# Designing an antibody against a DUF5615 protein

The target is a DUF5615 domain-containing protein from Betaproteobacteria, possibly just one domain of it. The binder is an antibody Fv. Every structure here is computed, and every verdict on binding comes from a predicted interface score rather than a measurement.

Target sequence: MKILLDQGLPRTLATLLREIGWDVQHVSERGMSKAQDIAIIALAQKEQRMVVTLDADFHAHLAVSEAIGPSVLRIRMEGQKAEHLAPLIINVLSIAKDEINQGAMITLAKGKVHIKLLPISK

Starting design: VH: EVQLVESGGGLVKPGGSLKLSCTASGFIENVIQMSWVRQTPEKRLEWVAFINIFEDTIYYPDTVKGRFTISRDNAENTLYLQMSSLKSEDTAIYYCARKKLGGRDYWGLGTTLTVSS VL: DIQMTQSPSSLSASLGGRVTITCKASQDVKDLLAWYQHKPGKGPRLLIHYASTLEPGIPSRFSGSGSGRDYSFSISNLEPEDVATYYCLQSDGTHSFGAGTKLELK

Predicted structure:
Amino acid sequence: MKILLDQGLPRTLATLLREIGWDVQHVSERGMSKAQDIAIIALAQKEQRMVVTLDADFHAHLAVSEAIGPSVLRIRMEGQKAEHLAPLIINVLSIAKDEINQGAMITLAKGKVHIKLLPISK
Amino acid sequence: EVQLVESGGGLVKPGGSLKLSCTASGFIENVIQMSWVRQTPEKRLEWVAFINIFEDTIYYPDTVKGRFTISRDNAENTLYLQMSSLKSEDTAIYYCARKKLGGRDYWGLGTTLTVSS
Amino acid sequence: DIQMTQSPSSLSASLGGRVTITCKASQDVKDLLAWYQHKPGKGPRLLIHYASTLEPGIPSRFSGSGSGRDYSFSISNLEPEDVATYYCLQSDGTHSFGAGTKLELK
Repeated sequence: MKILLDQGLPRTLATLLREIGWDVQHVSERGMSKAQDIAIIALAQKEQRMVVTLDADFHAHLAVSEAIGPSVLRIRMEGQKAEHLAPLIINVLSIAKDEINQGAMITLAKGKVHIKLLPISK
Repeated sequence: EVQLVESGGGLVKPGGSLKLSCTASGFIENVIQMSWVRQTPEKRLEWVAFINIFEDTIYYPDTVKGRFTISRDNAENTLYLQMSSLKSEDTAIYYCARKKLGGRDYWGLGTTLTVSS
Repeated sequence: DIQMTQSPSSLSASLGGRVTITCKASQDVKDLLAWYQHKPGKGPRLLIHYASTLEPGIPSRFSGSGSGRDYSFSISNLEPEDVATYYCLQSDGTHSFGAGTKLELK
């Protein structure tokens, strides 16, 4: 699994998720702490990384471009520490493994997981 | 406390095969990875096999790649190491390990493999 | 594979003293660096992970530091139970131990 965490997520989340053996990077480790969503999507497409974000705008970017990737997980919870987020992300990835491999937009909110296969429409 | 118990070690001739087992005495919550680590007679530690809970990441160093296979049976709470084409340099004490998210790990006491003519 | 160069290979030190062990990685390992203690007849014991985070139950006289490729581990106020072999381990995608440092008391 290859994952890119956007600037809204704690950097230490990348450290915790790496314990699983996945290739996890935070945008700050790529010099992209101020990068726009489109640049993050482009990097994730180039490197075949799933994106994890708090930001609602990734859905709109994927819909407009009719992209088939990258897969995006949007977490609709703010102010959460890395040690709380990591188990939630692990659980989502165990549930949605096949959809993520195909290309999916996934939303996690209050213990509920919503999955839409890419491409998505406006 | 939960204990890990390795078994299946012994004396094997070069070119032989052996399967090691590691059973946990109880349930360990939130295990994210499982491993085999060996200590050689020269007192070197080598990480020889790794598998994560998704089984989508499996690692072997070049010294054992193609000869060793890690696998697990969750119903029996057991980790395996299938070894083939054994060489004298595979002689070691083999430990199993399980790691929880966030650092704490559990280790067995080891089982000894001797590869000798 | 990532090579870990651990120094020194052996140490002899006095009770109550302080020792320092270093590990240099062949590339940046992103603080995915642990320190283990190993005694004969026992499994390895994790002391420190993430370069500097002390495991619960480990005495504060053990410490770790460093980043990137260069890492250090120290034991202060040496006690008889500290006689062991110590290893660094990198876990950035692969797993590599240093060659070990055998600690003895004078």

Numbering runs sequentially along each chain. Binder residues are marked VH or VL, and unmarked residues belong to the target.

The starting design sits across a helical stretch from Thr15 to Ile20, the following loop at Gly21 and Trp22, and a helical surface around Ile90. CDR-H2 covers the loop, with VH Phe54 against Trp22, while VH Leu101 of CDR-H3 lies between Leu16 and Ile90. Glu19 takes hydrogen bonds from VH Gln33, VH Gly102 and VL Tyr50, and VL Leu32 rests on Arg18.

Each candidate is made from the best design so far, called the working design, and compared with it.

## The aromatic residues of CDR-H2 and CDR-L2

Problem: How does VH F54Y + VL Y50N fare?

Solution: It is inferior by the score. VH Phe54 lay against Ile20, Trp22, Ile90 and Ser94, while VL Tyr50 covered Thr15, Leu16 and Glu19. The candidate cannot be placed reliably. A hydroxyl added to a greasy patch, or the loss of the VL ring, could be responsible.

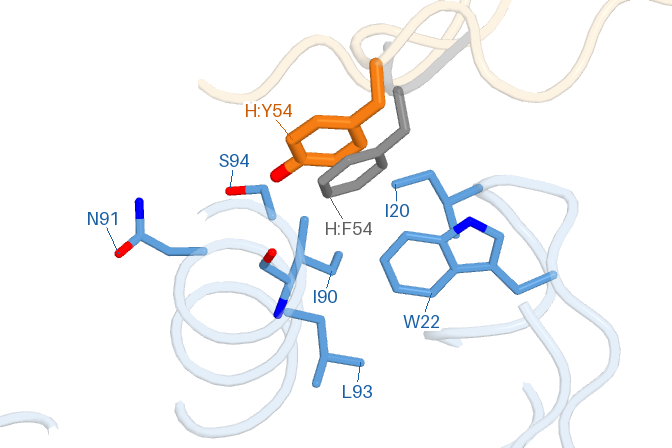
VH F54Y near Ile20, Trp22, Ile90 and Ser94, with the old side chain gray, the new one orange and target residues blue. Here and below, any dashes link polar atoms that lie close in one sampled model; a bond that most other predictions lack is treated as absent in the text.

Problem: What about VH F54W alone?

Solution: This is expected to hurt, and the binding geometry is again uncertain. Tryptophan is hydrophobic but bulkier than phenylalanine, so room beside Trp22 and Ile90 may be limited.

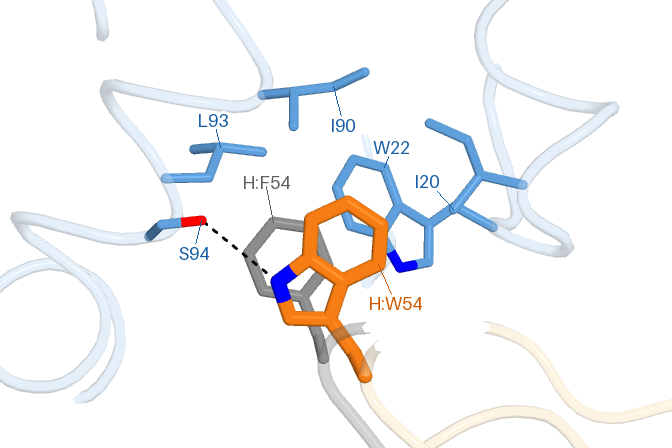
VH F54W near Ile20, Trp22, Ile90, Leu93 and Ser94.

Problem: What follows from VL Y50R?

Solution: The score is about level. Arginine forms a salt bridge with Glu19 but gives up the tyrosine's packing and hydrogen bond. The trade appears even, and the starting design remains the working design.

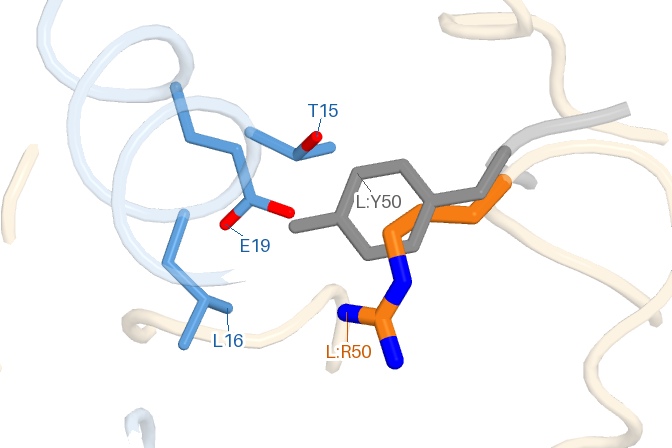
VL Y50R near Thr15, Leu16 and Glu19.

## CDR-H3 and its neighbouring loops

Problem: How does VH I32M + L101F compare?

Solution: It is far inferior by the score. VH Ile32, in CDR-H1, rested on Glu19 and Ile20, and VH Leu101 fitted among Leu16, Ala86, Pro87 and Ile90. No dependable pose emerges. Both replacements are hydrophobic, which points to shape as the difficulty, though neither can be blamed individually.

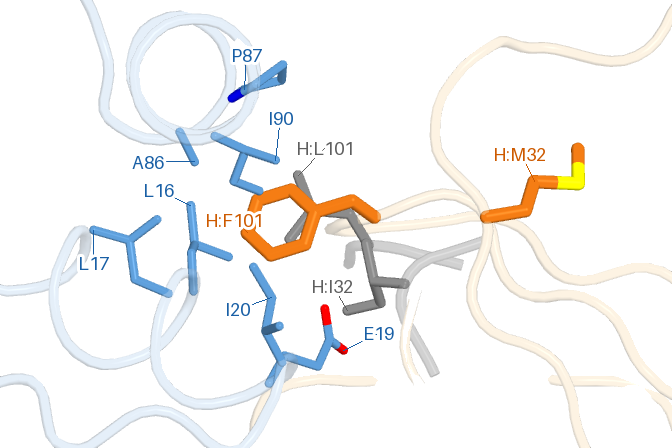
VH I32M + L101F near Leu16, Glu19, Ile20, Pro87 and Ile90.

Problem: What does VH G102S + G103D do?

Solution: The pair is expected to hurt. VH Ser102 preserves the backbone hydrogen bond to Glu19, but VH Asp103 makes no lasting contact where glycine had grazed that residue. VH Leu101 gains Glu19 and loses Ile90. An acid near Glu19 may be unwelcome, or the loop may miss its glycine flexibility.

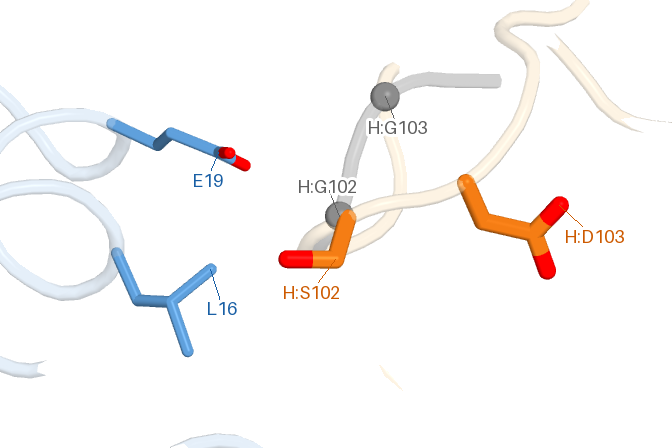
VH G102S + G103D near Leu16 and Glu19.

Problem: Where does VH F50W + L101T + G102Y + G103F land?

Solution: It is much inferior by the score, and its placement is unresolved. VH Phe50, in CDR-H2, only brushed Glu19 and Ile20. Enlarging it and both glycines may crowd that area, while threonine offers less hydrophobic surface than VH Leu101 did.

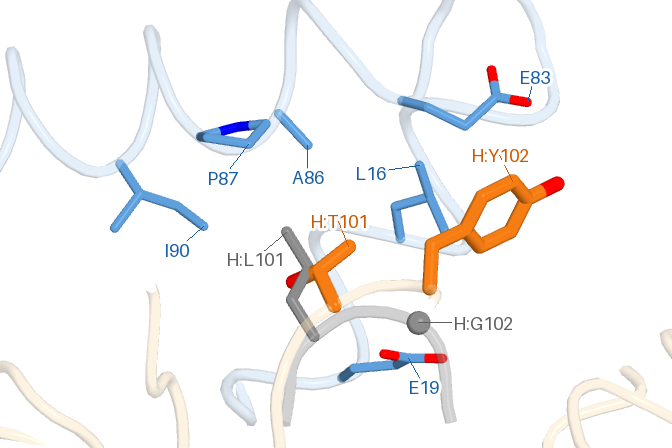
VH L101T + G102Y near Leu16, Glu19, Ala86, Pro87 and Ile90.

Problem: What is the effect of VH D56G in CDR-H2?

Solution: It is expected to hurt. VH Asp56 hydrogen-bonded to Trp22, and glycine has no side chain to do so. The new pose is uncertain, but the result suggests that this bond helps position the loop.

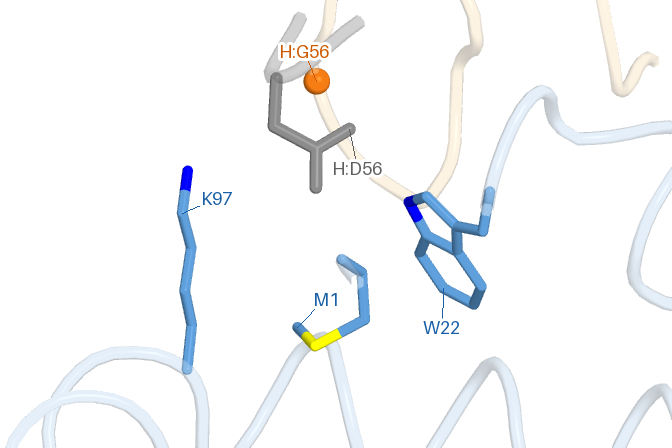
VH D56G, laid onto the earlier design's pose, near Met1, Trp22 and Lys97.

Problem: How does VH D56W + L101W + G103N + VL Y50V perform?

Solution: The score puts it far below the working design, with no trustworthy pose. The mutations remove the side chains that hydrogen-bonded to Trp22 and Glu19 from VH Asp56 and VL Tyr50, and put a large ring in place of VH Leu101. Any of these, or the lost glycine, could contribute.

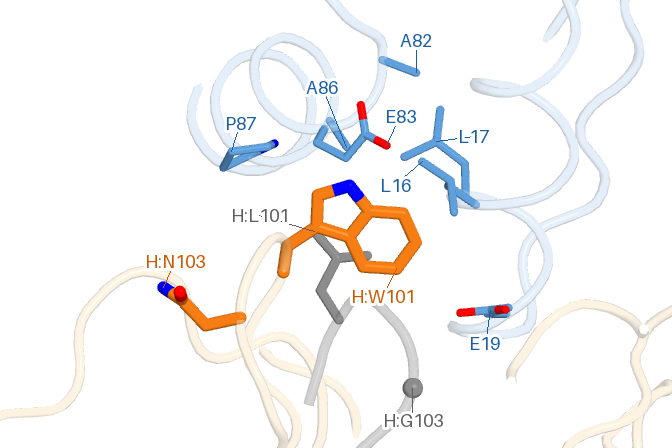
VH L101W + G103N near Leu16, Glu19, Glu83, Ala86 and Pro87.

Problem: What happens with VH K99H?

Solution: It is expected to hurt badly. VH Lys99 hardly touched Glu19, and the candidate has no settled pose, so contacts do not explain the drop. Histidine is shorter and mostly neutral, so losing a positive charge near Glu19 is one possibility.

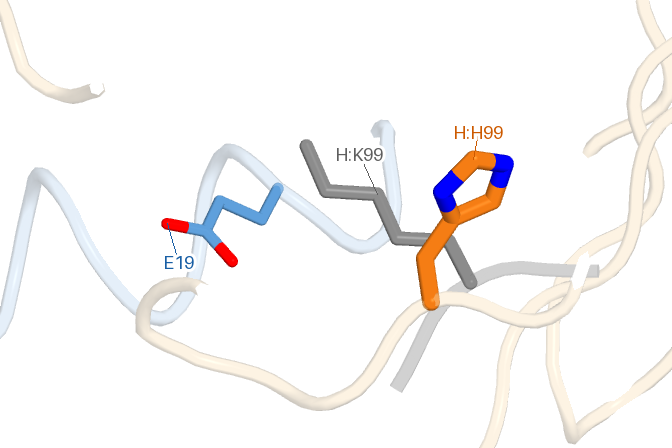
VH K99H beside Glu19.

## Around Arg18 and Glu19

Problem: What does VH Q33L in CDR-H1 bring?

Solution: It is roughly tied by the score and is not kept. The glutamine's hydrogen bond to the Glu19 backbone disappears, and leucine merely skims Glu19 and Ile20. That bond seems dispensable.

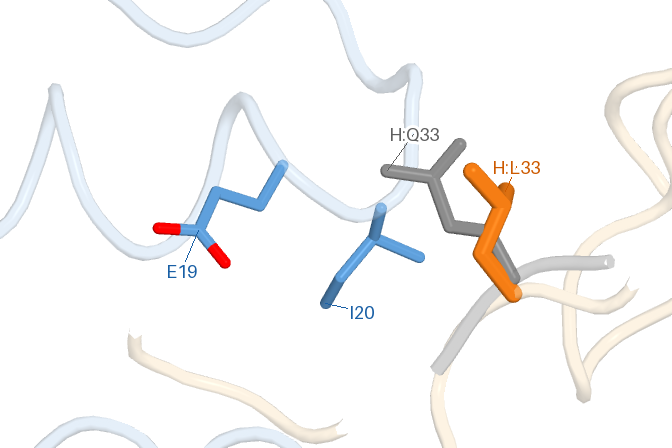
VH Q33L near Glu19 and Ile20.

Problem: How does VL Y50L + D92L fare?

Solution: It is far superior by the score and becomes the working design. VL Leu50 still lies against Thr15 and Glu19, without the tyrosine's hydrogen bond or Leu16 contact. In CDR-L3, VL Leu92 grazes Arg18, whereas the aspartate had no stable contact.

VH Lys99 now forms a salt bridge with Glu19, and VL Lys30 rests against Arg18 despite their like charges. Removing the tyrosine may let Glu19 pair with VH Lys99, but the two mutations cannot be credited separately.

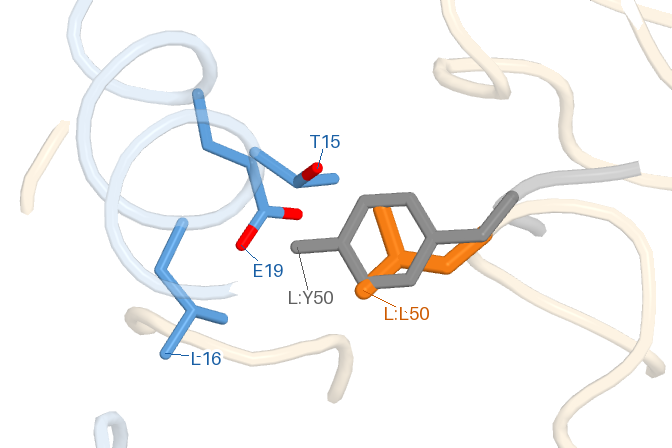
VL Y50L near Thr15, Leu16 and Glu19.

## The VH loops and CDR-L1

Problem: What comes of VH F54L?

Solution: It is expected to help, and is carried forward. Leucine keeps Trp22 and Ser94 while letting go of Ile20, Ile90 and Leu93. VH Asp56 now nestles against Trp22, and VH Tyr59 against Gly21. Meanwhile VH Leu101 loses Ala86 and Ile90, and VL Leu50 loses Glu19.

A smaller side chain may let CDR-H2 settle closer to the target's loop, which would also fit the poorer results with tyrosine and tryptophan.

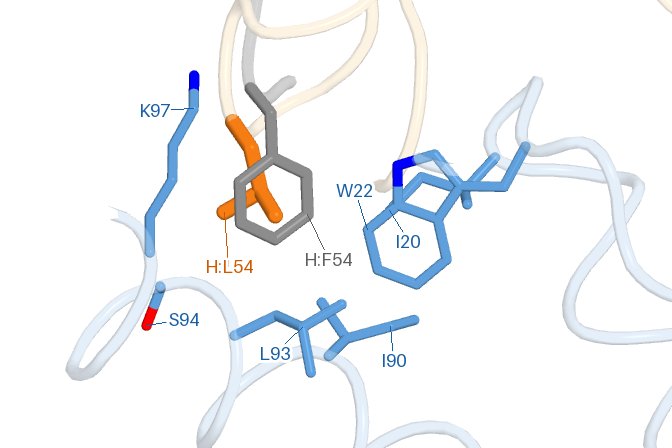
VH F54L near Ile20, Trp22, Ile90, Leu93 and Ser94.

Problem: How does VH E29P + Q33G + Y59F + G102N compare?

Solution: It is superior by the score, and all four mutations enter the working design. VH Asn102 retains the backbone hydrogen bond to Glu19 and adds packing on Leu16. VH Phe59 stays on Gly21 without the tyrosine's hydrogen bond, while VH Phe50 leaves Gly21.

VH Gly33 gives up the bond to the Glu19 backbone, and VH position 29 has no persistent contact before or after. The Leu16 contact is a plausible source of the gain, but no candidate isolates it.

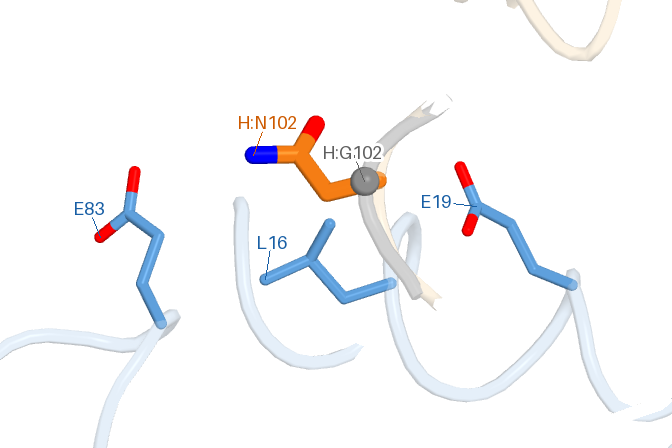
VH G102N near Leu16, Glu19 and Glu83.

Problem: What is the result of VH F59K + L101Y?

Solution: The pair is expected to hurt greatly. VH Lys59 scarcely reaches Gly21. VH Tyr101 keeps Leu16 and Pro87 but trades Glu19 for Glu83 and Ala86, and VH Asn102 loses both its Leu16 contact and its bond to Glu19.

The larger ring may displace CDR-H3. A contact from VH Leu54 to Ile90 and a salt bridge from VH Lys99 to Glu19 appear, but evidently do not compensate.

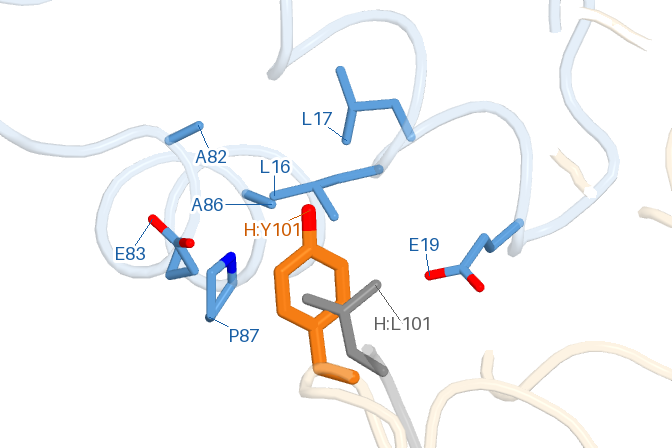
VH L101Y near Leu16, Glu19, Glu83, Ala86 and Pro87.

Problem: What does VL L32G in CDR-L1 do?

Solution: It is inferior by the score, so the working design stands. VL Leu32 lay against Arg18 and Glu19, and glycine holds neither. Charged side chains have hydrocarbon stems, which leucine probably helps to cover.

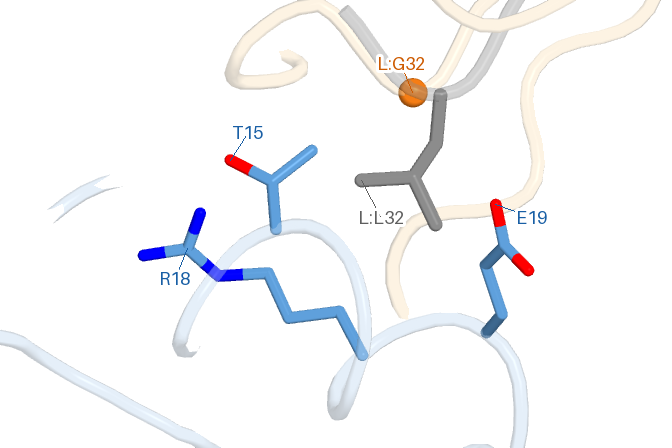
VL L32G near Thr15, Arg18 and Glu19.

## What the target wants

The best design carries VH E29P + Q33G + F54L + Y59F + G102N and VL Y50L + D92L. It is far superior to the start by the score, and its interface is predicted with confidence.

Final design: VH: EVQLVESGGGLVKPGGSLKLSCTASGFIPNVIGMSWVRQTPEKRLEWVAFINILEDTIFYPDTVKGRFTISRDNAENTLYLQMSSLKSEDTAIYYCARKKLNGRDYWGLGTTLTVSS VL: DIQMTQSPSSLSASLGGRVTITCKASQDVKDLLAWYQHKPGKGPRLLIHLASTLEPGIPSRFSGSGSGRDYSFSISNLEPEDVATYYCLQSLGTHSFGAGTKLELK

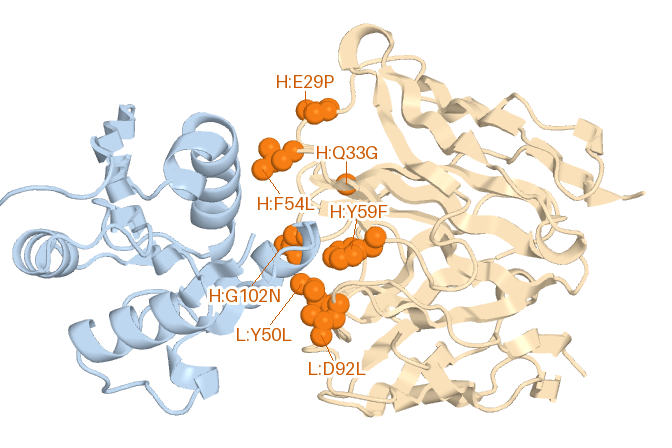
The final complex, with the target pale blue, the binder pale orange and side chains that differ from the start shown as orange spheres.

The predictions favor surrounding Glu19 with a lysine at VH 99, a backbone hydrogen bond from VH 102, and aliphatic packing from VH Ile32, VH Leu101 and VL Leu32. VH Leu101 also spans Leu16 and Pro87, VH Asn102 adds to the cover on Leu16, and VL Leu50 rests on Thr15.

Along Ile20 to Trp22, they favor leucine over an aromatic ring at VH 54 and a hydrogen-bonding aspartate at VH 56. The best design also keeps VH Asn52 bonded to the Ile20 backbone and a ring at VH 59 over Gly21. The side-chain hydrogen bonds from VH 33 and VL 50 appear optional.

The predictions argue against histidine at VH 99, tryptophan at VH 54, and glycine at VH 56 or VL 32. Every candidate that replaced VH Leu101 was far inferior by the score, although each carried other mutations too. Overall, the modelled interface favors moderate, well-fitting hydrophobic side chains over added bulk.